User: The target is a GED domain-containing protein from Bacteroidota.

Target sequence: MESSAKVMFMVEVRQIVIDYLQEELGINSIALKAYDSDSPIQNGDAEIKRMREIEAIKLRDRIHELTRHIAVIKRMIPNA

Starting nanobody, numbered sequentially along the chain: EVQLVESGGGLVQAGGSLRLSCVASGIDISDDALAWYRQPPGNERDWVATIVGEWEIYADSVKGRFTVSRDNAKNTLYLQMNSLEPEDTATYYCWDYDYEIWGQGTLVTVSS

This is the structural model for those sequences.
């Protein structure tokens, strides 16, 4: 058995998966930054403001889940 | 011993600024996902900011006022807090997602 070759293959797979998850994280981070623009929703429509706040919460939750998944991958397949 | 140690807290008037530091020892945090959380008196721990890869994200209550950053040469995570409000009063904790460890916290008190 070539244990060094297996470790190198797993490290390559690890990086492919991390790169994918980081790309997804970036997509969600860009979407969340749309709420940082200074193009405010017009006053007087509390329902639209509430809906945007809920969507921001969902985006932050998704980003944090992706962050935890990346951390799990790193622990399961350590960089040798 | 693996640990995170926060510092830089204190008493500050509303409108003021503070910079918090979180120094890691026993581990290298250069590639880690890191976050700041805060726990207001008598309340649950709330997320403040996360730095992961090239991305920095913030809770709505602090965006535009707080900036998270890191200095890999010093193995340190920072939180720059500007335009502080009494509602920012809390014990601030750093968190490392990769190692799943908390710091001990640093108290920030913002007086009106």
């Amino acid at each position: 058995m070539e244990s060094s070759a297996k470790v190198m293959f797993m490290v390559e797979v690890r990086q492919i998966v991390i790169d994918y998850l980081q790309e997804e994280l970036g997509i969600n981070s860009i979407a969340l930054k749309a709420y940082d623009s200074d193009s405010p929703i017009q006053n007087g429509d509390a329902e639209i403001k509430r809906m945007r706040e809920i969507e921001a919460i969902k985006l932050r939750d998704r980003i944090h889940e992706l962050t935890r998944h990346i951390a799990v991958i790193k622990r399961m397949i350590p960089n040798a | 011993e693996v640990q995170l140690v926060e510092s830089g807290g204190g008493l500050v008037q509303a409108g003021g600024s503070l910079r918090l530091s979180c120094v890691a020892s026993g581990i290298d945090i250069s590639d880690d996902a890191l976050a700041w959380y805060r726990q207001p008196p008598g309340n649950e721990r709330d997320w403040v900011a996360t730095i992961v890869g090239e991305w920095e994200i913030y809770a709505d209550s602090v965006k535009g006022r707080f900036t998270v950053s890191r200095d890999n040469a010093k193995n340190t995570l920072y939180l720059q807090m500007n335009s502080l409000e009494p509602e920012d009063t809390a014990t601030y904790y750093c968190w490392d997602y990769d190692y799943e460890i908390w710091g001990q916290g640093t108290l920030v008190t913002v007086s009106s």

All structures and effects on binding here are a model's predictions, with no experiment behind them.

What does E54K, in the binder's CDR2, do?

Model: It is predicted to be damaging, so the starting design remains the reference. The binder's Glu54 has no steady contact with the target, yet with lysine there the complex cannot be placed reliably. The contacts do not explain the drop.

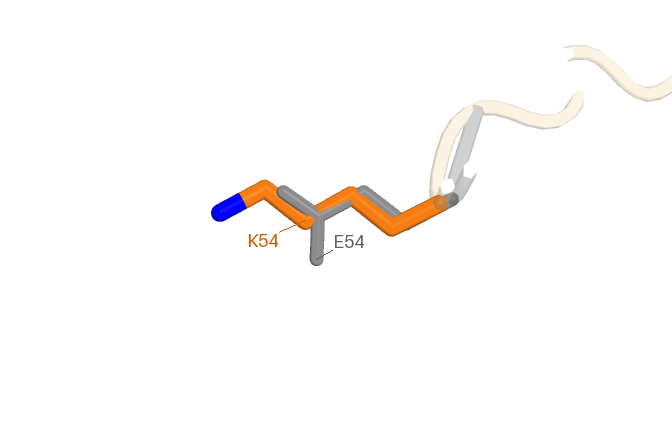
E54K is shown with no target residue near enough to draw; in close-ups, the old side chain is gray, the new one orange and the target blue. Dashes in these pictures mark polar contacts in a single prediction; some don't hold up in repeat predictions, and the text doesn't count them.

User: How does V52T, in the same loop, fare?

Model: This candidate scores far above the start and becomes the reference. The binder's Val52 rests against the target's Leu25. Threonine keeps that contact, and also packs against and hydrogen-bonds to the target's Thr67. It has nearly valine's shape but carries a hydroxyl, which probably suits a spot between a nonpolar and a polar residue. The gain comes despite the binder's Lys63 now lying near the target's Arg60, also positive.

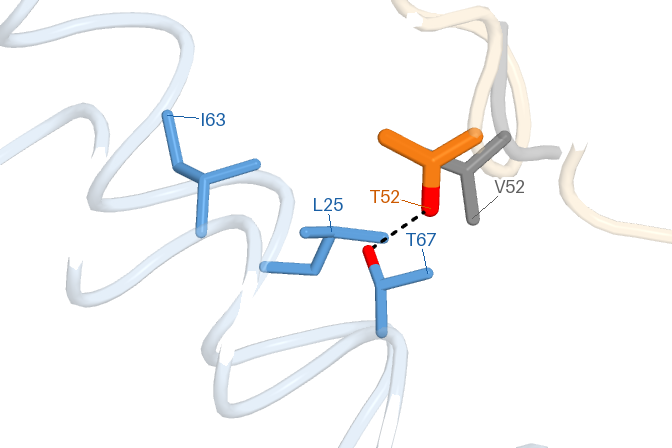
V52T is shown with the target's Leu25, Ile63 and Thr67.

User: With Thr52 kept, what about W55F/I57Y/Y97R/D98G, across CDR2 and CDR3?

Model: The set is predicted to be highly damaging. In the reference, the binder's Trp55 covers the target's Leu25, Gly26, Ser29, Ile30 and Lys33, and Ile57 lies against Leu32, Ile63 and His64. The binder's Tyr97 rests on the target's Thr67 and Arg68, while Asp98 forms a salt bridge with Lys74. With all these altered, no dependable pose emerges, and no one replacement can be blamed.

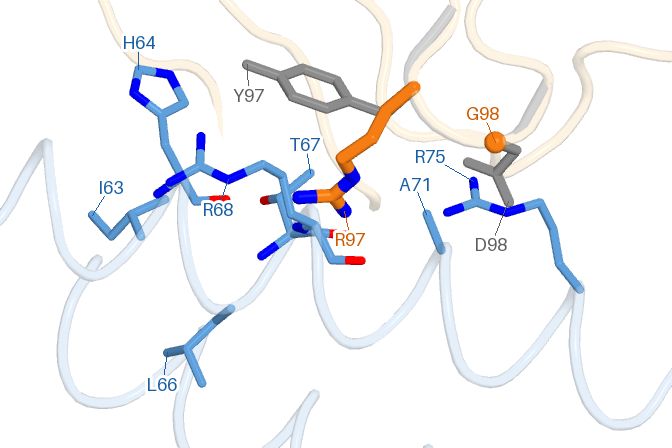
Y97R and D98G are overlaid on the reference pose near the target's Thr67, Arg68, Ala71 and Arg75.

User: And D31Q/I57V/Y58T/E100R, which reaches all three CDRs?

Model: It scores far below the reference, with its placement uncertain. In the reference, the binder's Asp31 has a backbone hydrogen bond with the target's Lys74, and Tyr58 only grazes Arg60. Valine shortens the binder's well-packed Ile57, and E100R puts a positive charge where glutamate pairs with the target's Arg75. Lost packing and repulsion are both plausible causes.

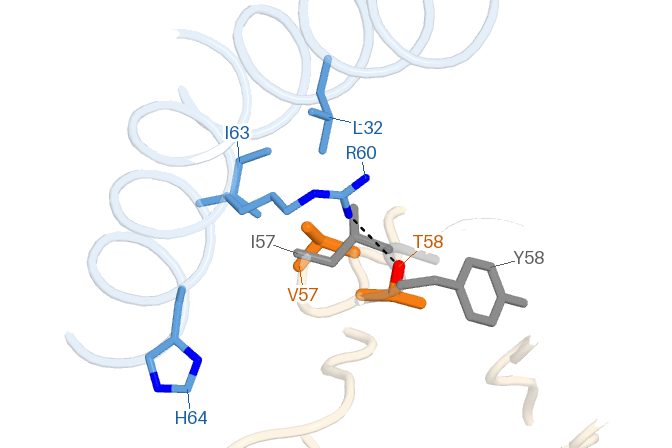
I57V and Y58T appear with the target's Leu32, Arg60, Ile63 and His64.

User: What is predicted for T52P/I57E/Y97V/D98Y?

Model: Severe damage, and no trustworthy arrangement of the chains. Proline removes the binder hydroxyl that bonds to the target's Thr67, and glutamate brings charge to the site beside the target's Leu32 and Ile63. In CDR3, both the ring of Tyr97 and the charge of Asp98 go. Their separate shares are unknown.

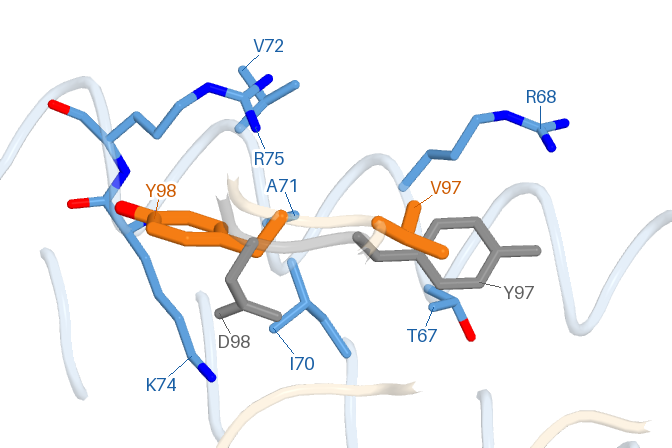
Y97V and D98Y are laid onto the reference pose near the target's Thr67, Arg68, Lys74 and Arg75.

User: How about G53V/Y58T/D98N/E100S?

Model: This candidate falls far below the reference and has no reliable pose. The binder's Gly53 and Tyr58 only brush the target, whereas Asp98 and Glu100 pair with the target's Lys74 and Arg75. Neutralizing both acids may leave that basic patch unmatched, though valine could also strain CDR2 where glycine allows flexibility.

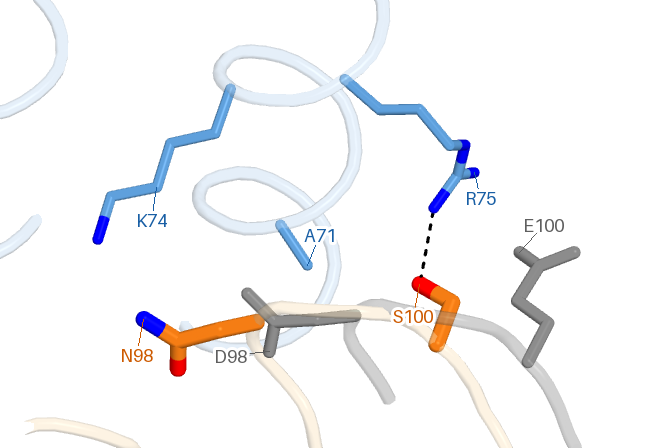
D98N and E100S are drawn beside the target's Ala71, Lys74 and Arg75.

User: What does I57T do alone?

Model: It is predicted to be strongly damaging. The binder's Ile57 fits against the target's Leu32, Ile63 and His64, and with threonine the model finds no convincing complex. A smaller, more polar side chain probably covers this largely hydrophobic patch poorly.

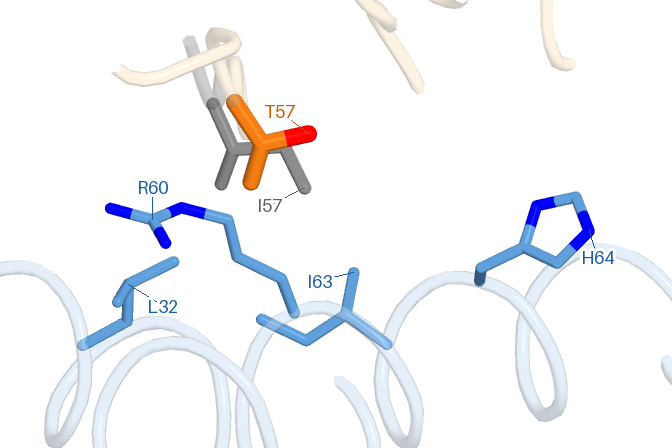
I57T is shown among the target's Leu32, Arg60, Ile63 and His64.

User: And Y58N, next door?

Model: It scores below the reference. The binder's Tyr58 makes only glancing contact with the target's Arg60, while Asn58 gains a backbone hydrogen bond with it. However, the binder's Trp47 and Thr50 lose their hydrogen bonds to the target's His64, and Thr50 stops packing there. The binder's Tyr97 bonds to that histidine instead, an exchange that seems not to cover the loss.

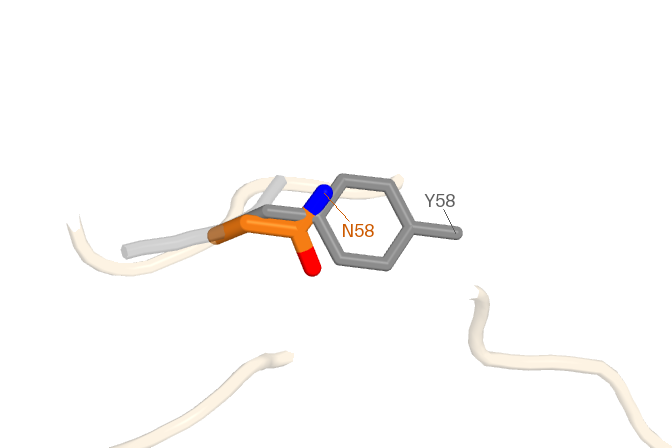
Y58N is shown with no target residue close enough to include.

User: What happens with only D98G, in CDR3?

Model: The replacement is predicted to be very damaging. The binder's Asp98 has a salt bridge with the target's Lys74 and a backbone hydrogen bond with Arg75, while the glycine candidate has no credible pose. Glycine removes the side chain and frees the backbone, and either change could unsettle the loop.

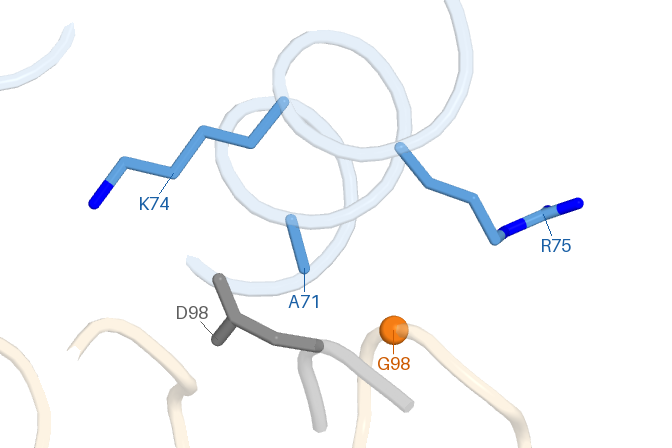
D98G appears with the target's Ala71, Lys74 and Arg75.

User: What if that position takes D98N?

Model: It is predicted to be tolerated, scoring about level with the reference, which keeps Asp98. The binder's Asn98 gives up the links to the target's Lys74 and Arg75 and settles against Ala71. The charge therefore looks dispensable, and glycine's problem is more likely lost bulk or excess flexibility.

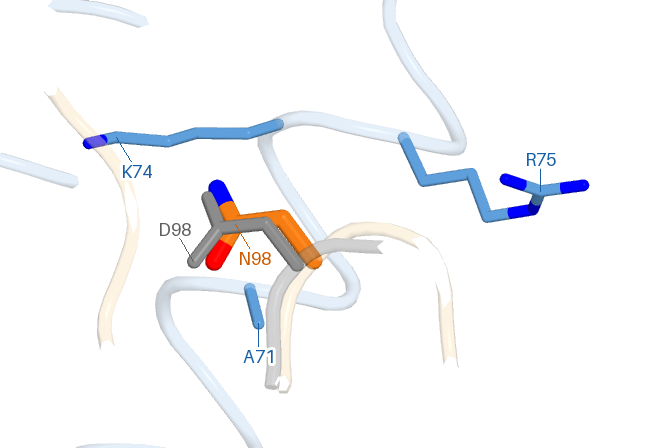
D98N is drawn next to the target's Ala71, Lys74 and Arg75.

User: How does Y97R fare by itself?

Model: It lands far below the reference. The binder's Tyr97 lies across the target's Thr67 and Arg68, with a backbone hydrogen bond to Arg75. With arginine, the docking becomes uncertain. A flat ring probably suits this surface better than a flexible, positive side chain close to the target's own basic residues.

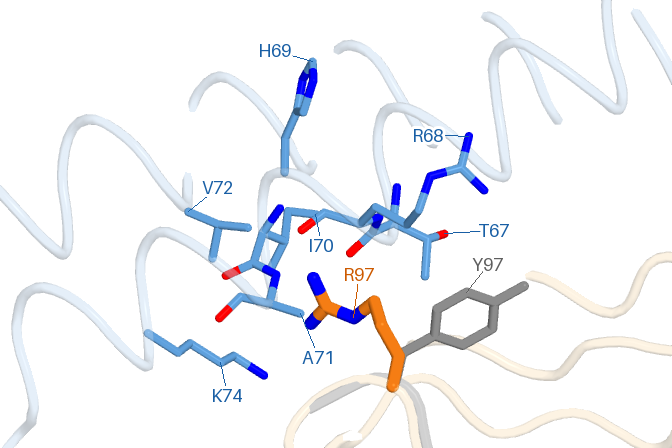
Y97R is superimposed on the reference pose near the target's Thr67, Arg68, Ala71 and Lys74.

User: What about T52N/G53R/I57T/D98G?

Model: Together they are predicted to be heavily damaging, leaving no well-defined complex. The binder's Thr52, which bonds to the target's Thr67, is replaced, and a long arginine enters where Gly53 skims the target's Gln22 and Leu25. Since I57T and D98G each do great harm alone, little can be inferred about the other two.

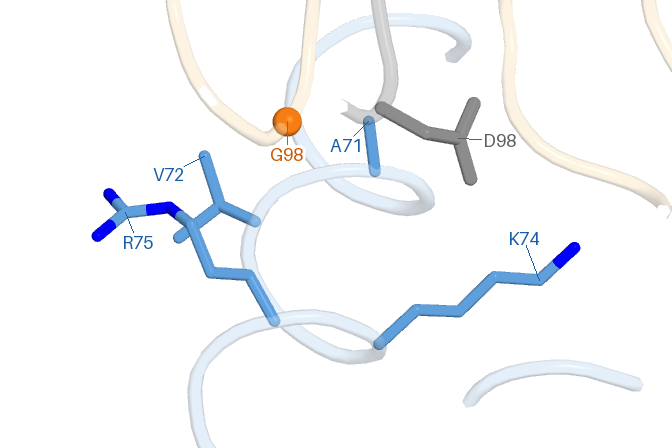
D98G is shown with the target's Ala71, Val72, Lys74 and Arg75.

User: And T50K/T52S/I57L/D98G?

Model: The candidate scores far below the reference and cannot be positioned with confidence. Lysine replaces the binder's compact Thr50, which packs against and hydrogen-bonds to the target's His64. Serine keeps a hydroxyl at binder position 52 and leucine keeps 57 hydrophobic, but D98G could account for the result, so these milder replacements cannot be judged.

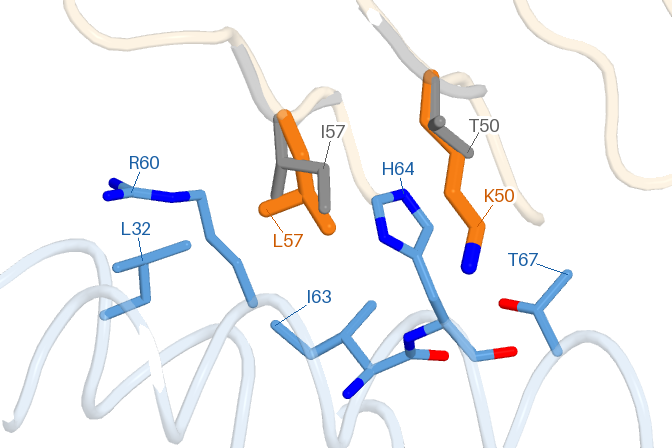
I57L and T50K are overlaid on the reference pose by the target's Leu32, Ile63, His64 and Thr67.

User: What does D31N do in CDR1?

Model: It is predicted to be tolerated, with essentially no change, and is not carried forward. The binder's Asp31 and Asn31 make the same backbone hydrogen bond with the target's Lys74, which suggests that this contact does not need a negative side chain.

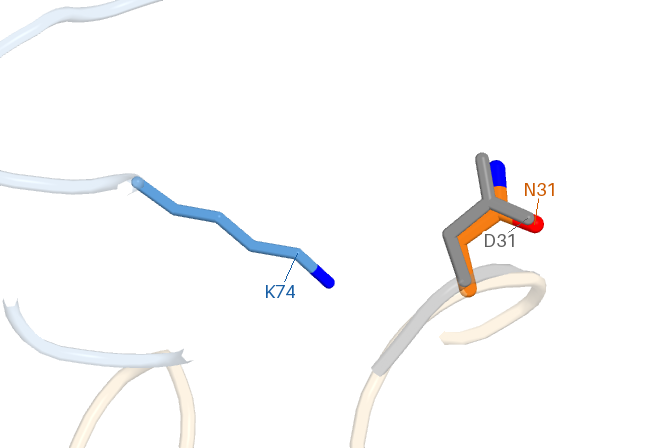
D31N appears beside the target's Lys74.

User: How does A33G/G53Q/E54K/Y58N fare, across CDR1 and CDR2?

Model: The combination is predicted to be advantageous and becomes the reference. The pose shifts, and the binder's Lys54, where glutamate had no steady partner, lies against the target's Gln22 and forms a salt bridge with Glu23. The other new binder residues touch only lightly: Gly33 at the target's Thr67, Gln53 at Gln22 and Asn58 at Leu32.

The binder's Thr52 now hydrogen-bonds to the target's Gln22. Its Trp47 gains packing against the target's Leu32 and Ile63 while leaving His64, and its Thr50 also loses the bond to that histidine. E54K and Y58N each score below the reference when tried alone, so the benefit seems to depend on context and cannot be credited to one replacement.

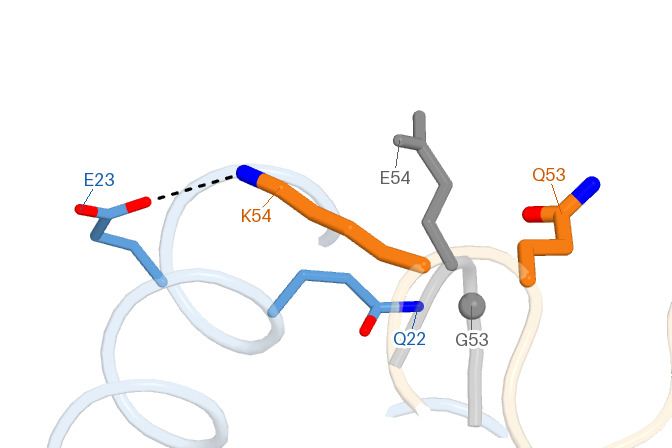
E54K and G53Q are shown with the target's Gln22 and Glu23, the previous binder laid onto the new pose.

User: From that reference, what about D32N/G33R/T52I/Y97H?

Model: It is predicted to be severely damaging, with no settled pose. Isoleucine cannot make the hydrogen bond from the binder's Thr52 to the target's Gln22. Histidine shrinks the binder's Tyr97, which now bonds to the target's His64 and packs against it, Thr67 and Arg68. In CDR1, Asp32 has little contact to lose, but arginine may crowd the space by the target's Thr67. The effects cannot be separated.

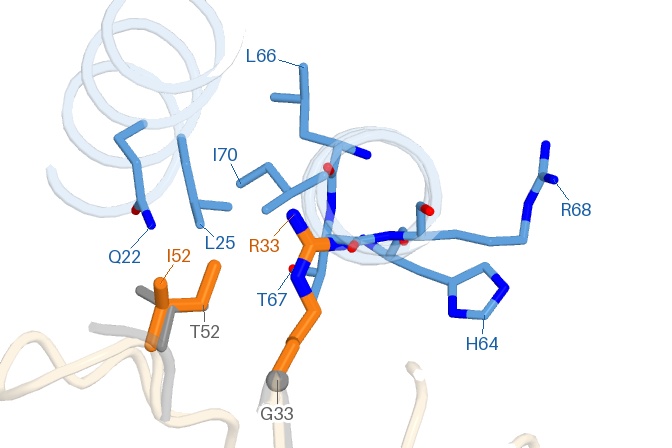
T52I and G33R are laid onto the reference pose near the target's Gln22, Leu25, His64 and Thr67.

User: What is the outcome of G33F/W55M/I57F/Y97G?

Model: It scores far below the reference, and its placement is unreliable. The binder's Trp55 covers the target's Gln22, Leu25 and Gly26 and hydrogen-bonds to the Gln22 backbone, a role methionine is poorly equipped for. Glycine removes the binder's Tyr97 ring. Phenylalanine adds bulk at binder position 33 and at 57, where isoleucine fits against the target's Leu25, Ser29 and Ile63. Both gaps and crowding may contribute.

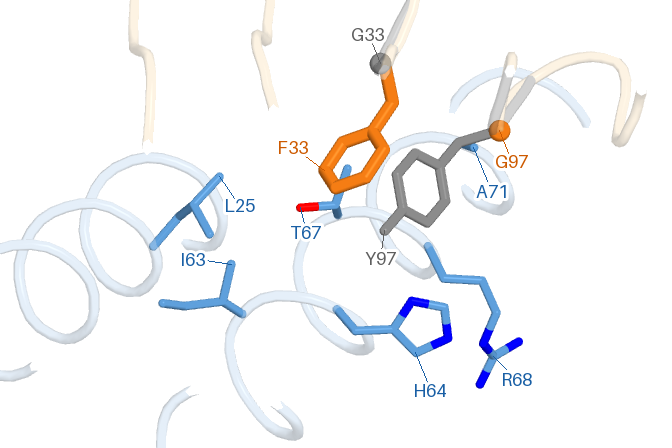
Y97G and G33F are superimposed on the reference pose near the target's His64, Thr67, Arg68 and Ala71.

User: And D32Y alone?

Model: It is predicted to be highly damaging. The binder's Asp32 only grazes the target's Lys74, yet the tyrosine candidate yields no dependable complex. So slight a contact does not explain the loss, though the large ring might disturb CDR1.

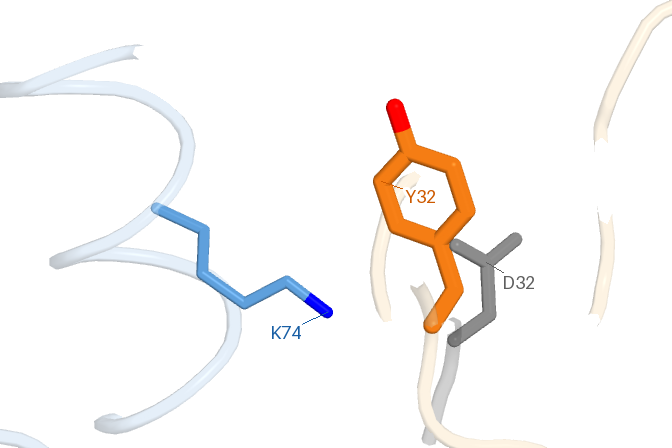
D32Y is overlaid on the reference pose beside the target's Lys74.

User: Which design comes out best overall?

Model: The one carrying A33G/V52T/G53Q/E54K/Y58N, which scores far above the start and has a confidently predicted interface.

Its sequence: EVQLVESGGGLVQAGGSLRLSCVASGIDISDDGLAWYRQPPGNERDWVATITQKWEINADSVKGRFTVSRDNAKNTLYLQMNSLEPEDTATYYCWDYDYEIWGQGTLVTVSS

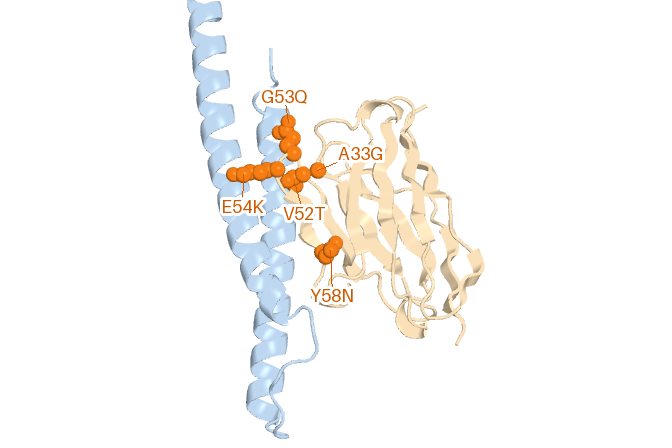
The final complex is shown with the target pale blue, the binder pale orange and side chains that differ from the start as orange spheres.

User: What does this target want from a binder?

Model: The predictions favor hydrophobic cover for the target's Leu25, Leu32 and Ile63, supplied by the binder's Trp47, Trp55 and Ile57. Beside these, they favor a small hydroxyl-bearing residue at binder position 52, where threonine gives the clearest single gain, and an aromatic ring at 97 against the target's His64, Thr67 and Arg68.

Complementary charges surround that core in the model: the binder's Asp60 meets the target's Arg60, Asp98 meets Lys74, and Glu100 meets Arg75. Asparagine serves about as well at binder position 31 or 98. The binder's Lys54 pairs with the target's Glu23, but is favored only alongside its accompanying replacements.

The predictions argue against a small polar residue at binder position 57, arginine at 97, glycine at 98 and tyrosine at 32. Every candidate that changes several of the main contact residues at once scores far lower, so the predictions favor preserving that core while adjusting the residues around it.